The target is the ATPase inhibitor subunit zeta from the bacterium Skermanella, or possibly one domain of it.

Its sequence is: MYPSTERQNGIEAQFSLGQQLLFRAQVRRARRLAAWAAGKRRLTPSQASEYADVLVGLQMEPRGNRLIVDRVYLDLVRDGLDMPRALVEREAEHLLTLAEAEIGEAGAPAPRHALA

The starting design is a 76-residue minibinder: PPSRRQLEFLLTFLIELLRIIERLAARSRRRGDDEAERRLDRLARAVKRALIALARALDDDEDEEAVAYARRSRNR

Backbone model:
């Protein structure tokens, strides 16, 4: 019984690290999605920076993933760009997957024996 | 100036603090204590701003990789 306390402490430490890595990946994704959209919208560098700040702020809100996609989609449509919402959603998810992999590489890849 | 290690520690600490604040805000909401809820929501927003600043500071050390990625994605 007592050895499981040491295993439980290890699981809790990994959980806290996972939350830090996910948060950093979400911020990186928001910044990259903003840069992607700013390029299509032909924003100035100053406008692109402000846009990134807006998206990062939305990430902190409940359902931030959805809010970011909705905001980017509406801004692109408002600027006259004929872009399906599904394409924006795929780009946002693709960027998060890449950001998670990039930040997770610093922590070492998980072995294929995930049951262990 | 704070080291990268200090920034990472503070980031982890503030994530945990935010979780506590959000739980307390949820309790205040369930009790109908509007003043406590407003104060906790304000505190949560301040912690969120600090988290964003820390994430940005950590990403500045990796700016070159992020810019290169965005450039490749933009050209496709």
């Amino acid at each position: 019984m007592y050895p499981s306390t040491e295993r439980q402490n290890g699981i809790e430490a990994q959980f806290s690290l996972g939350q830090q890595l996910l948060f950093r990946a979400q911020v990186r994704r928001a910044r990259r999605l903003a840069a992607w959209a700013a390029g299509k919208r032909r924003l100035t560098p100053s406008q692109a920076s402000e846009y990134a700040d807006v998206l990062v702020g939305l990430q902190m809100e409940p359902r931030g993933n959805r809010l970011i996609v909705d905001r980017v989609y509406l801004d692109l449509v408002r600027d006259g760009l004929d872009m399906p919402r599904a394409l924006v959603e795929r780009e946002a998810e693709h960027l998060l997957t890449l950001a998670e992999a990039e930040i997770g590489e610093a922590g070492a890849p998980a072995p294929r024996h995930a049951l262990a | 100036p704070p080291s990268r290690r200090q920034l990472e520690f503070l980031l982890t600490f503030l994530i945990e603090l935010l979780r506590i604040i959000e739980r307390l805000a949820a309790r205040s909401r369930r009790r109908g204590d509007d003043e406590a809820e407003r104060r906790l929501d304000r505190l949560a927003r301040a912690v969120k701003r600090a988290l964003i600043a820390l994430a940005r500071a950590l990403d500045d050390d990796e700016d070159e990789e992020a810019v290169a990625y965005a450039r490749r994605s933009r050209n496709r």

The site is a largely helical surface where the target's hydrophobic Phe23, Val27, Val56 and Met60 are bordered by Gln19 and Gln20 and by the positively charged Arg24, Arg28 and Arg31. The binder meets it with two helices. Every structure and outcome here is computed, and none rests on a binding measurement. Each step makes one change to the best design so far and is judged against that design.

We begin on the binder's first helix, changing isoleucine 15 to valine, and predicted affinity is lower. Isoleucine rests against the target's Gln20 and Phe23. Valine, one carbon shorter, may fill that space less well, though the complex can no longer be modelled with confidence. Isoleucine stays.

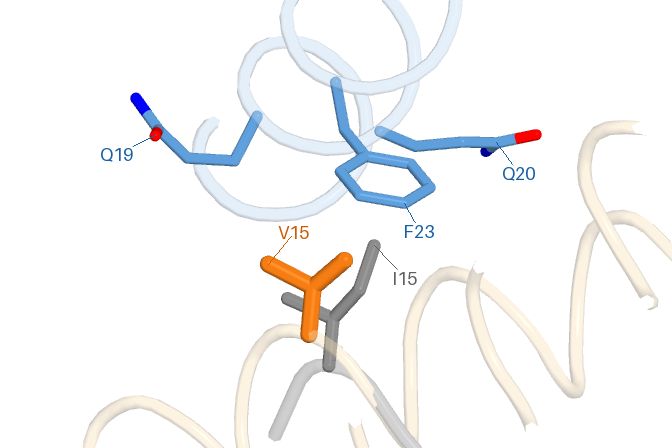
Isoleucine 15 to valine near the target's Gln19, Gln20 and Phe23, with the old side chain gray, the new one orange and target residues blue, as in all close-ups. Dashes in these pictures mark polar contacts in a single prediction; a bond that most other predictions lack is treated as absent in the text.

Changing leucine 58 to glutamine, on the second helix, is predicted to diminish binding sharply. Leucine lies against the target's Arg24, whose hydrocarbon stem can make a good hydrophobic partner. A polar amide presumably suits that spot poorly, but no reliable pose emerges to confirm it. We keep leucine.

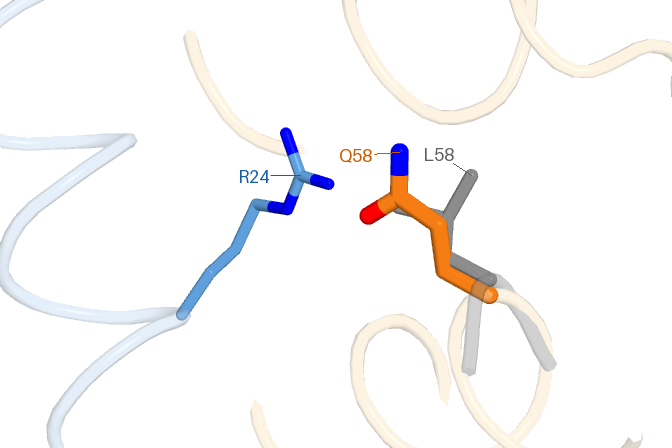
Leucine 58 to glutamine beside the target's Arg24.

Next we take glutamate 22 to histidine, and predicted affinity is about the same. Glutamate has no steady partner on the target, while histidine leans on the target's Pro62 in a shifted pose. The added contact brings no clear gain, and the change is not adopted.

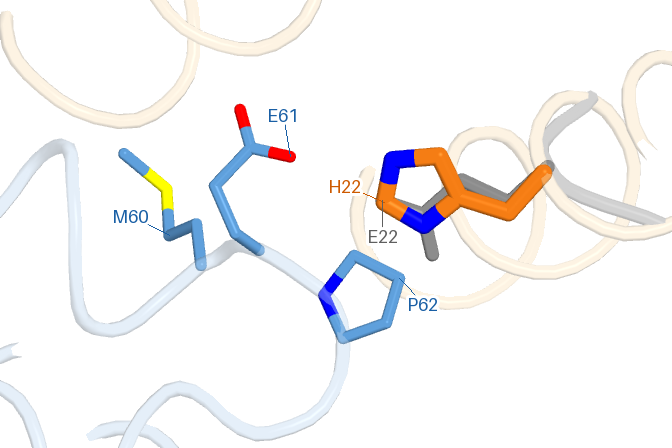
Glutamate 22 to histidine near the target's Met60, Glu61 and Pro62, with the old binder overlaid on the new pose.

With glutamate 8 to asparagine, predicted affinity falls. Glutamate makes a hydrogen bond, involving backbone, with the target's Gln20. Asparagine is shorter and uncharged, and either difference could matter, since its placement is too uncertain to interpret. Glutamate remains.

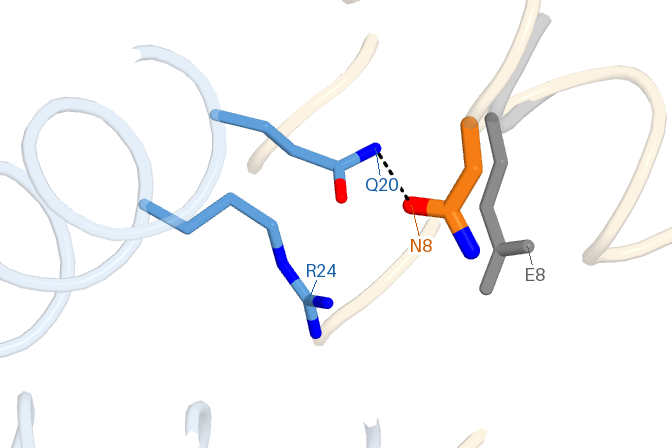
Glutamate 8 to asparagine near the target's Gln20 and Arg24.

Arginine 19 to glutamine leaves predicted binding essentially level. The binder's arginine rests on the target's Gln19 and hydrogen bonds to it, whereas the replacement only grazes it. That bond seems to be dispensable, but with nothing gained, arginine stays.

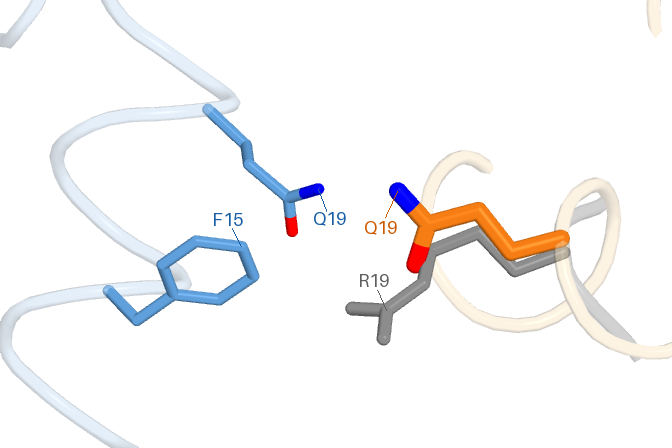
Arginine 19 to glutamine near the target's Phe15 and Gln19.

Now we change isoleucine 15 to threonine, and predicted affinity is much lower. No trustworthy pose replaces isoleucine's packing against the target's Gln20 and Phe23. Threonine is about the size of valine but carries a hydroxyl, which suggests that polarity adds to the cost of lost bulk. The change is dropped.

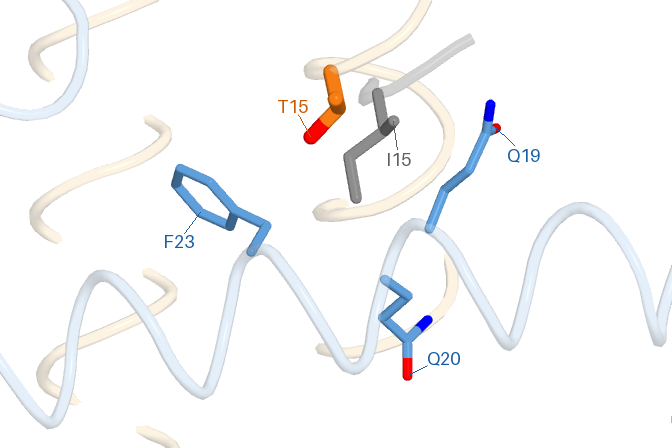
Isoleucine 15 to threonine near the target's Gln19, Gln20 and Phe23.

Changing glutamate 62 to aspartate is predicted to boost binding. Glutamate only brushes the target's Arg28, but aspartate forms salt bridges with both Arg24 and Arg28. As the pose shifts, the binder's Arg56 settles against the target's Arg31, which loses its salt bridge to the binder's Asp63. The charge is unchanged, so the gain probably comes from where the shorter side chain holds it. This becomes the best design so far.

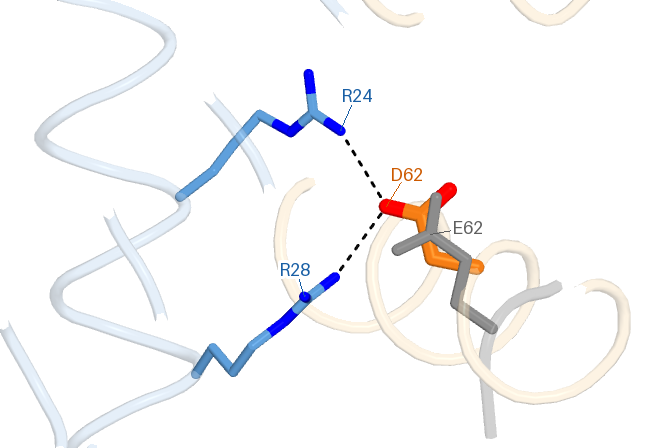
Glutamate 62 to aspartate with the target's Arg24 and Arg28.

When we change leucine 11 to tyrosine, predicted affinity drops steeply. Leucine nestles among the target's Gln20, Phe23 and Arg24. A large, rigid ring may not fit there, although the model gives no dependable arrangement to inspect. Leucine is retained.

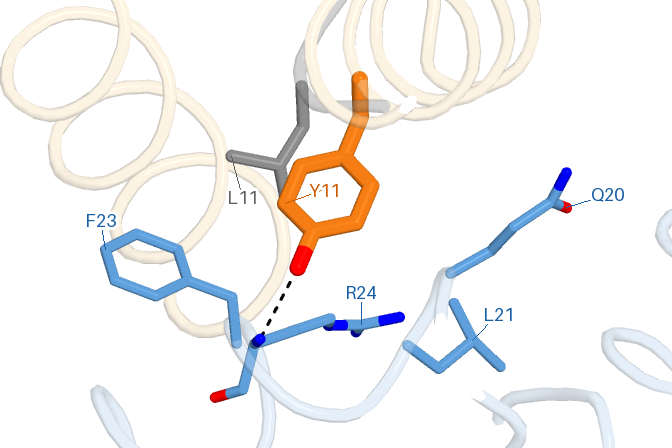
Leucine 11 to tyrosine near the target's Gln20, Leu21, Phe23 and Arg24.

Alanine 55 to tryptophan is predicted to diminish binding greatly. Alanine's methyl group already touches the target's Phe23 and Val27, so there is probably little room for a double ring. Here too the resulting pose is uncertain, and alanine stays.

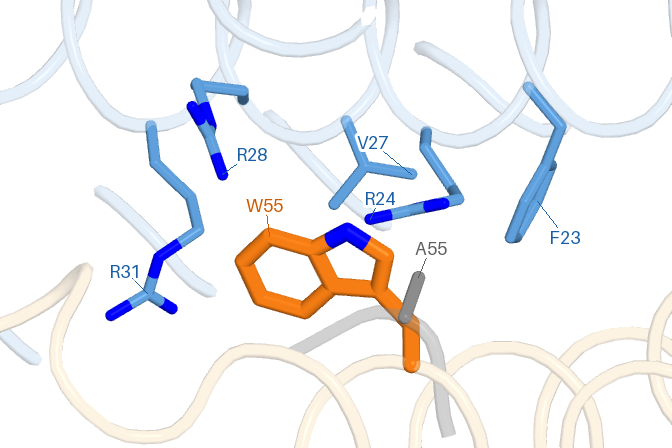
Alanine 55 to tryptophan near the target's Phe23, Arg24, Val27, Arg28 and Arg31.

We then change aspartate 62 to tyrosine, and predicted affinity is lower. The salt bridges to the target's Arg24 and Arg28 give way to packing on Arg31. In the shifted pose, the binder's Lys48 pairs with the target's Glu61, but the binder's Glu8 and Leu11 lose contacts with Gln20, and its Ala55 leaves Phe23. A ring appears to be a poor substitute for a well-placed charge, so we keep aspartate.

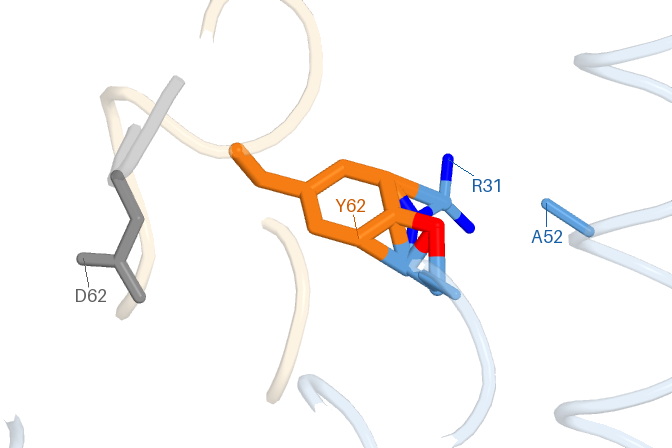
Aspartate 62 to tyrosine near the target's Arg31 and Ala52, with the old binder overlaid on the new pose.

Predicted affinity declines with arginine 19 to leucine. The hydrogen bond to the target's Gln19 goes, leucine only skims the target's Phe15, and the binder's Glu8 stops packing against Gln20. Since glutamine was tolerated, this position may simply prefer a polar side chain. Arginine is kept.

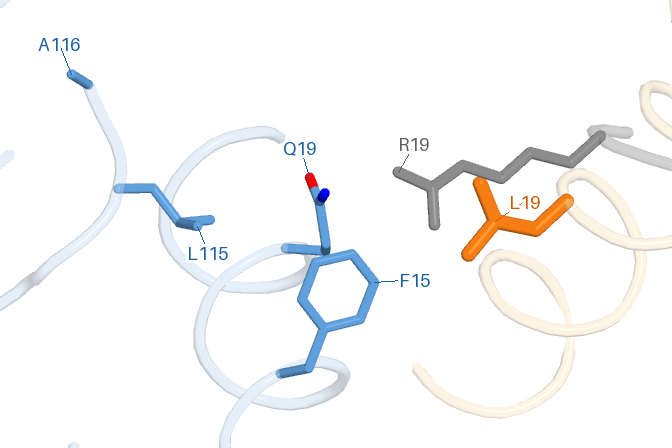
Arginine 19 to leucine near the target's Phe15, Gln19, Leu115 and Ala116.

We return to glutamate 22 to histidine, now with the binder's Asp62 in place, and predicted affinity is higher. Where glutamate had no steady contact, histidine lies against the target's loop residues Glu61 and Pro62. The binder also gains salt bridges from Lys48 to Glu61 and from Asp59 to Arg24, and its Leu51 reaches Met60. It gives up the hydrogen bonds from Glu8 and Thr12 to Gln20, and the contact of Ala55 with Phe23.

Replacing an acid near the target's Glu61 with a ring that can pack plausibly helps. Yet the same change was neutral before, so its value seems to depend on the rest of the interface. We carry it forward.

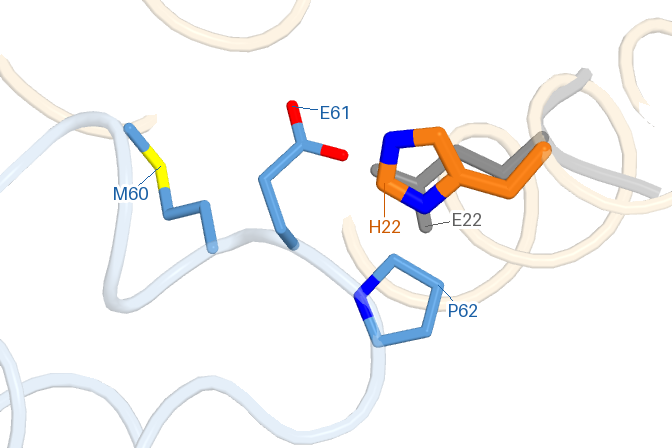
Glutamate 22 to histidine near the target's Met60, Glu61 and Pro62, with the old binder overlaid on the new pose.

Isoleucine 15 to alanine gives a much lower predicted affinity. Alanine still touches the target's Phe23, but the pose moves. The binder's Leu11 comes away from Gln20 and Arg24, its Glu8 trades Gln20 for a salt bridge with Arg24, its Thr12 meets Gln20, and its Arg4 nears the like-charged Arg28. Isoleucine's bulk probably keeps this helix properly seated, and it stays.

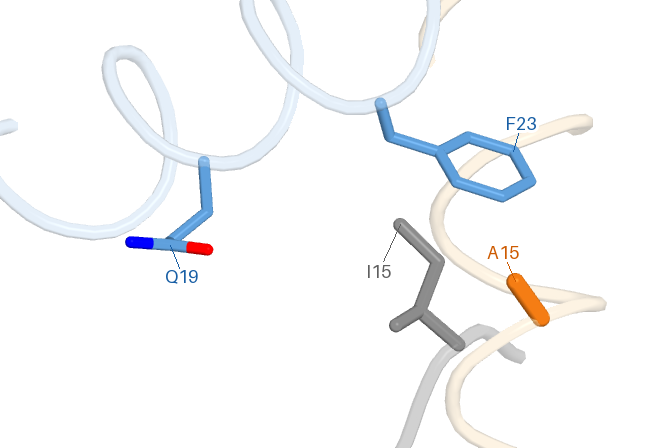
Isoleucine 15 to alanine near the target's Gln19 and Phe23.

Changing glutamate 8 to threonine is predicted to diminish binding severely. Both side chains pack against the target's Gln20. The pose shifts, and the binder's Asp62 leaves the target's Ala106 while gaining a salt bridge with Arg28. These contacts hardly explain so large a loss. The change is discarded.

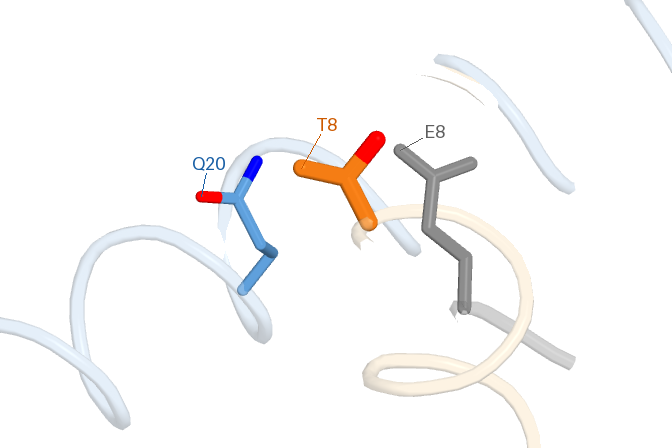
Glutamate 8 to threonine beside the target's Gln20.

For glutamate 8 to leucine, predicted affinity is far lower. Leucine keeps the packing on the target's Gln20 and adds a backbone hydrogen bond, and the binder's Thr12 also bonds to Gln20. The pose shifts, however, and the binder's Asp62 again loses Ala106. All three replacements at position 8 remove a negative charge near the target's Arg24, which may be their shared cost. Glutamate stays.

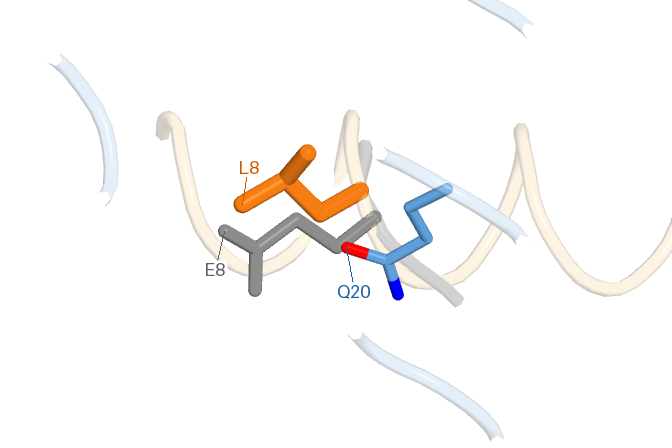
Glutamate 8 to leucine beside the target's Gln20.

Changing tyrosine 69 to arginine, on the second helix, is predicted to boost binding. Neither side chain makes steady contact with the target, so the contacts offer no explanation. An effect on the binder's own helix or overall charge is possible. This is now the best design so far.

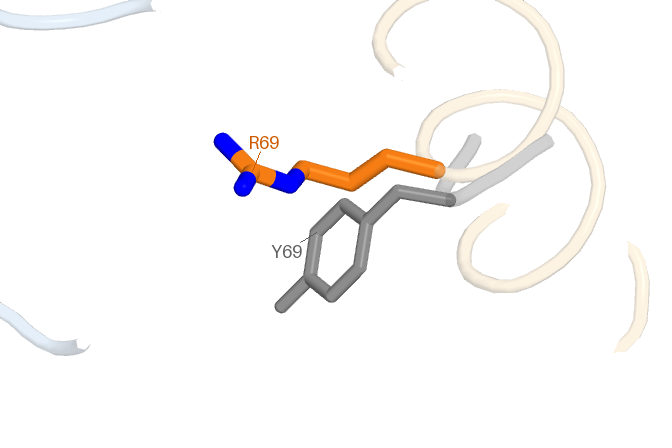
Tyrosine 69 to arginine, with no target residue close enough to draw.

On this background we repeat isoleucine 15 to alanine, and predicted affinity is much lower. The contact with the target's Phe23 survives, but the pose slips. The binder's Glu8 moves from Gln20 to Arg24, its Leu11 loses Gln20, and its Leu18 picks up Met60 as Ile52 lets go. Merely touching Phe23 seems insufficient, and isoleucine is kept.

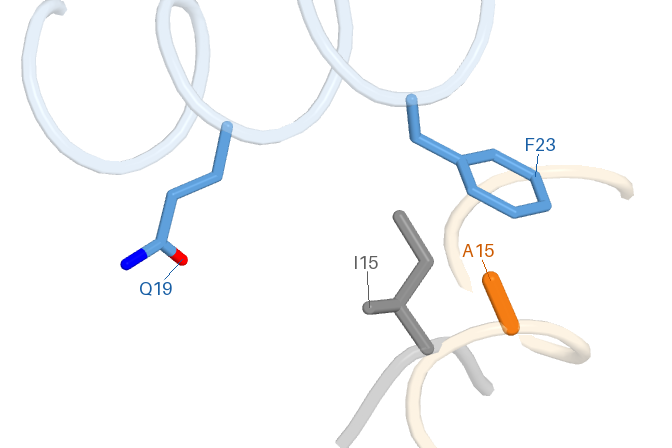
Isoleucine 15 to alanine in the design carrying Arg69, near the target's Gln19 and Phe23.

The best design overall combines glutamate 62 to aspartate, glutamate 22 to histidine and tyrosine 69 to arginine. Its predicted affinity is far higher than that of the starting design, and its interface is modelled with confidence.

Its sequence is: PPSRRQLEFLLTFLIELLRIIHRLAARSRRRGDDEAERRLDRLARAVKRALIALARALDDDDDEEAVARARRSRNR

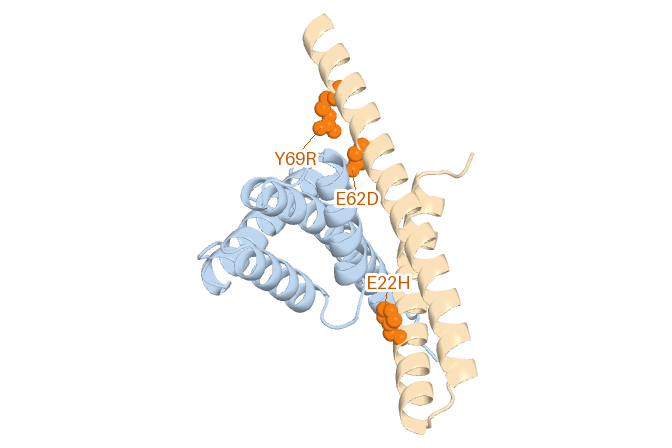
The final complex, with the target pale blue, the binder pale orange and side chains that differ from the start as orange spheres.

So what does this target want from a binder? The predictions favor a closely fitted hydrophobic center, with the binder's Leu11 and Ile15 on the target's Phe23, Leu58 along Arg24, and a small alanine at 55. The binder's Leu51 and Ile52 extend this packing to Met60, though neither was varied.

Around that center, they favor the binder's Asp62, alongside Asp59, facing the target's Arg24 and Arg28, and glutamate at 8 beside Gln20. With Asp62 present, histidine at 22 suits the target's Glu61 and Pro62. Position 19 appears to prefer a polar side chain, and arginine at 69 is favored for reasons the interface does not reveal.

The predictions argue against smaller side chains at 15, glutamine at 58, large rings at 11 or 55, and giving up the negative charge at 8 or 62, even in exchange for new contacts.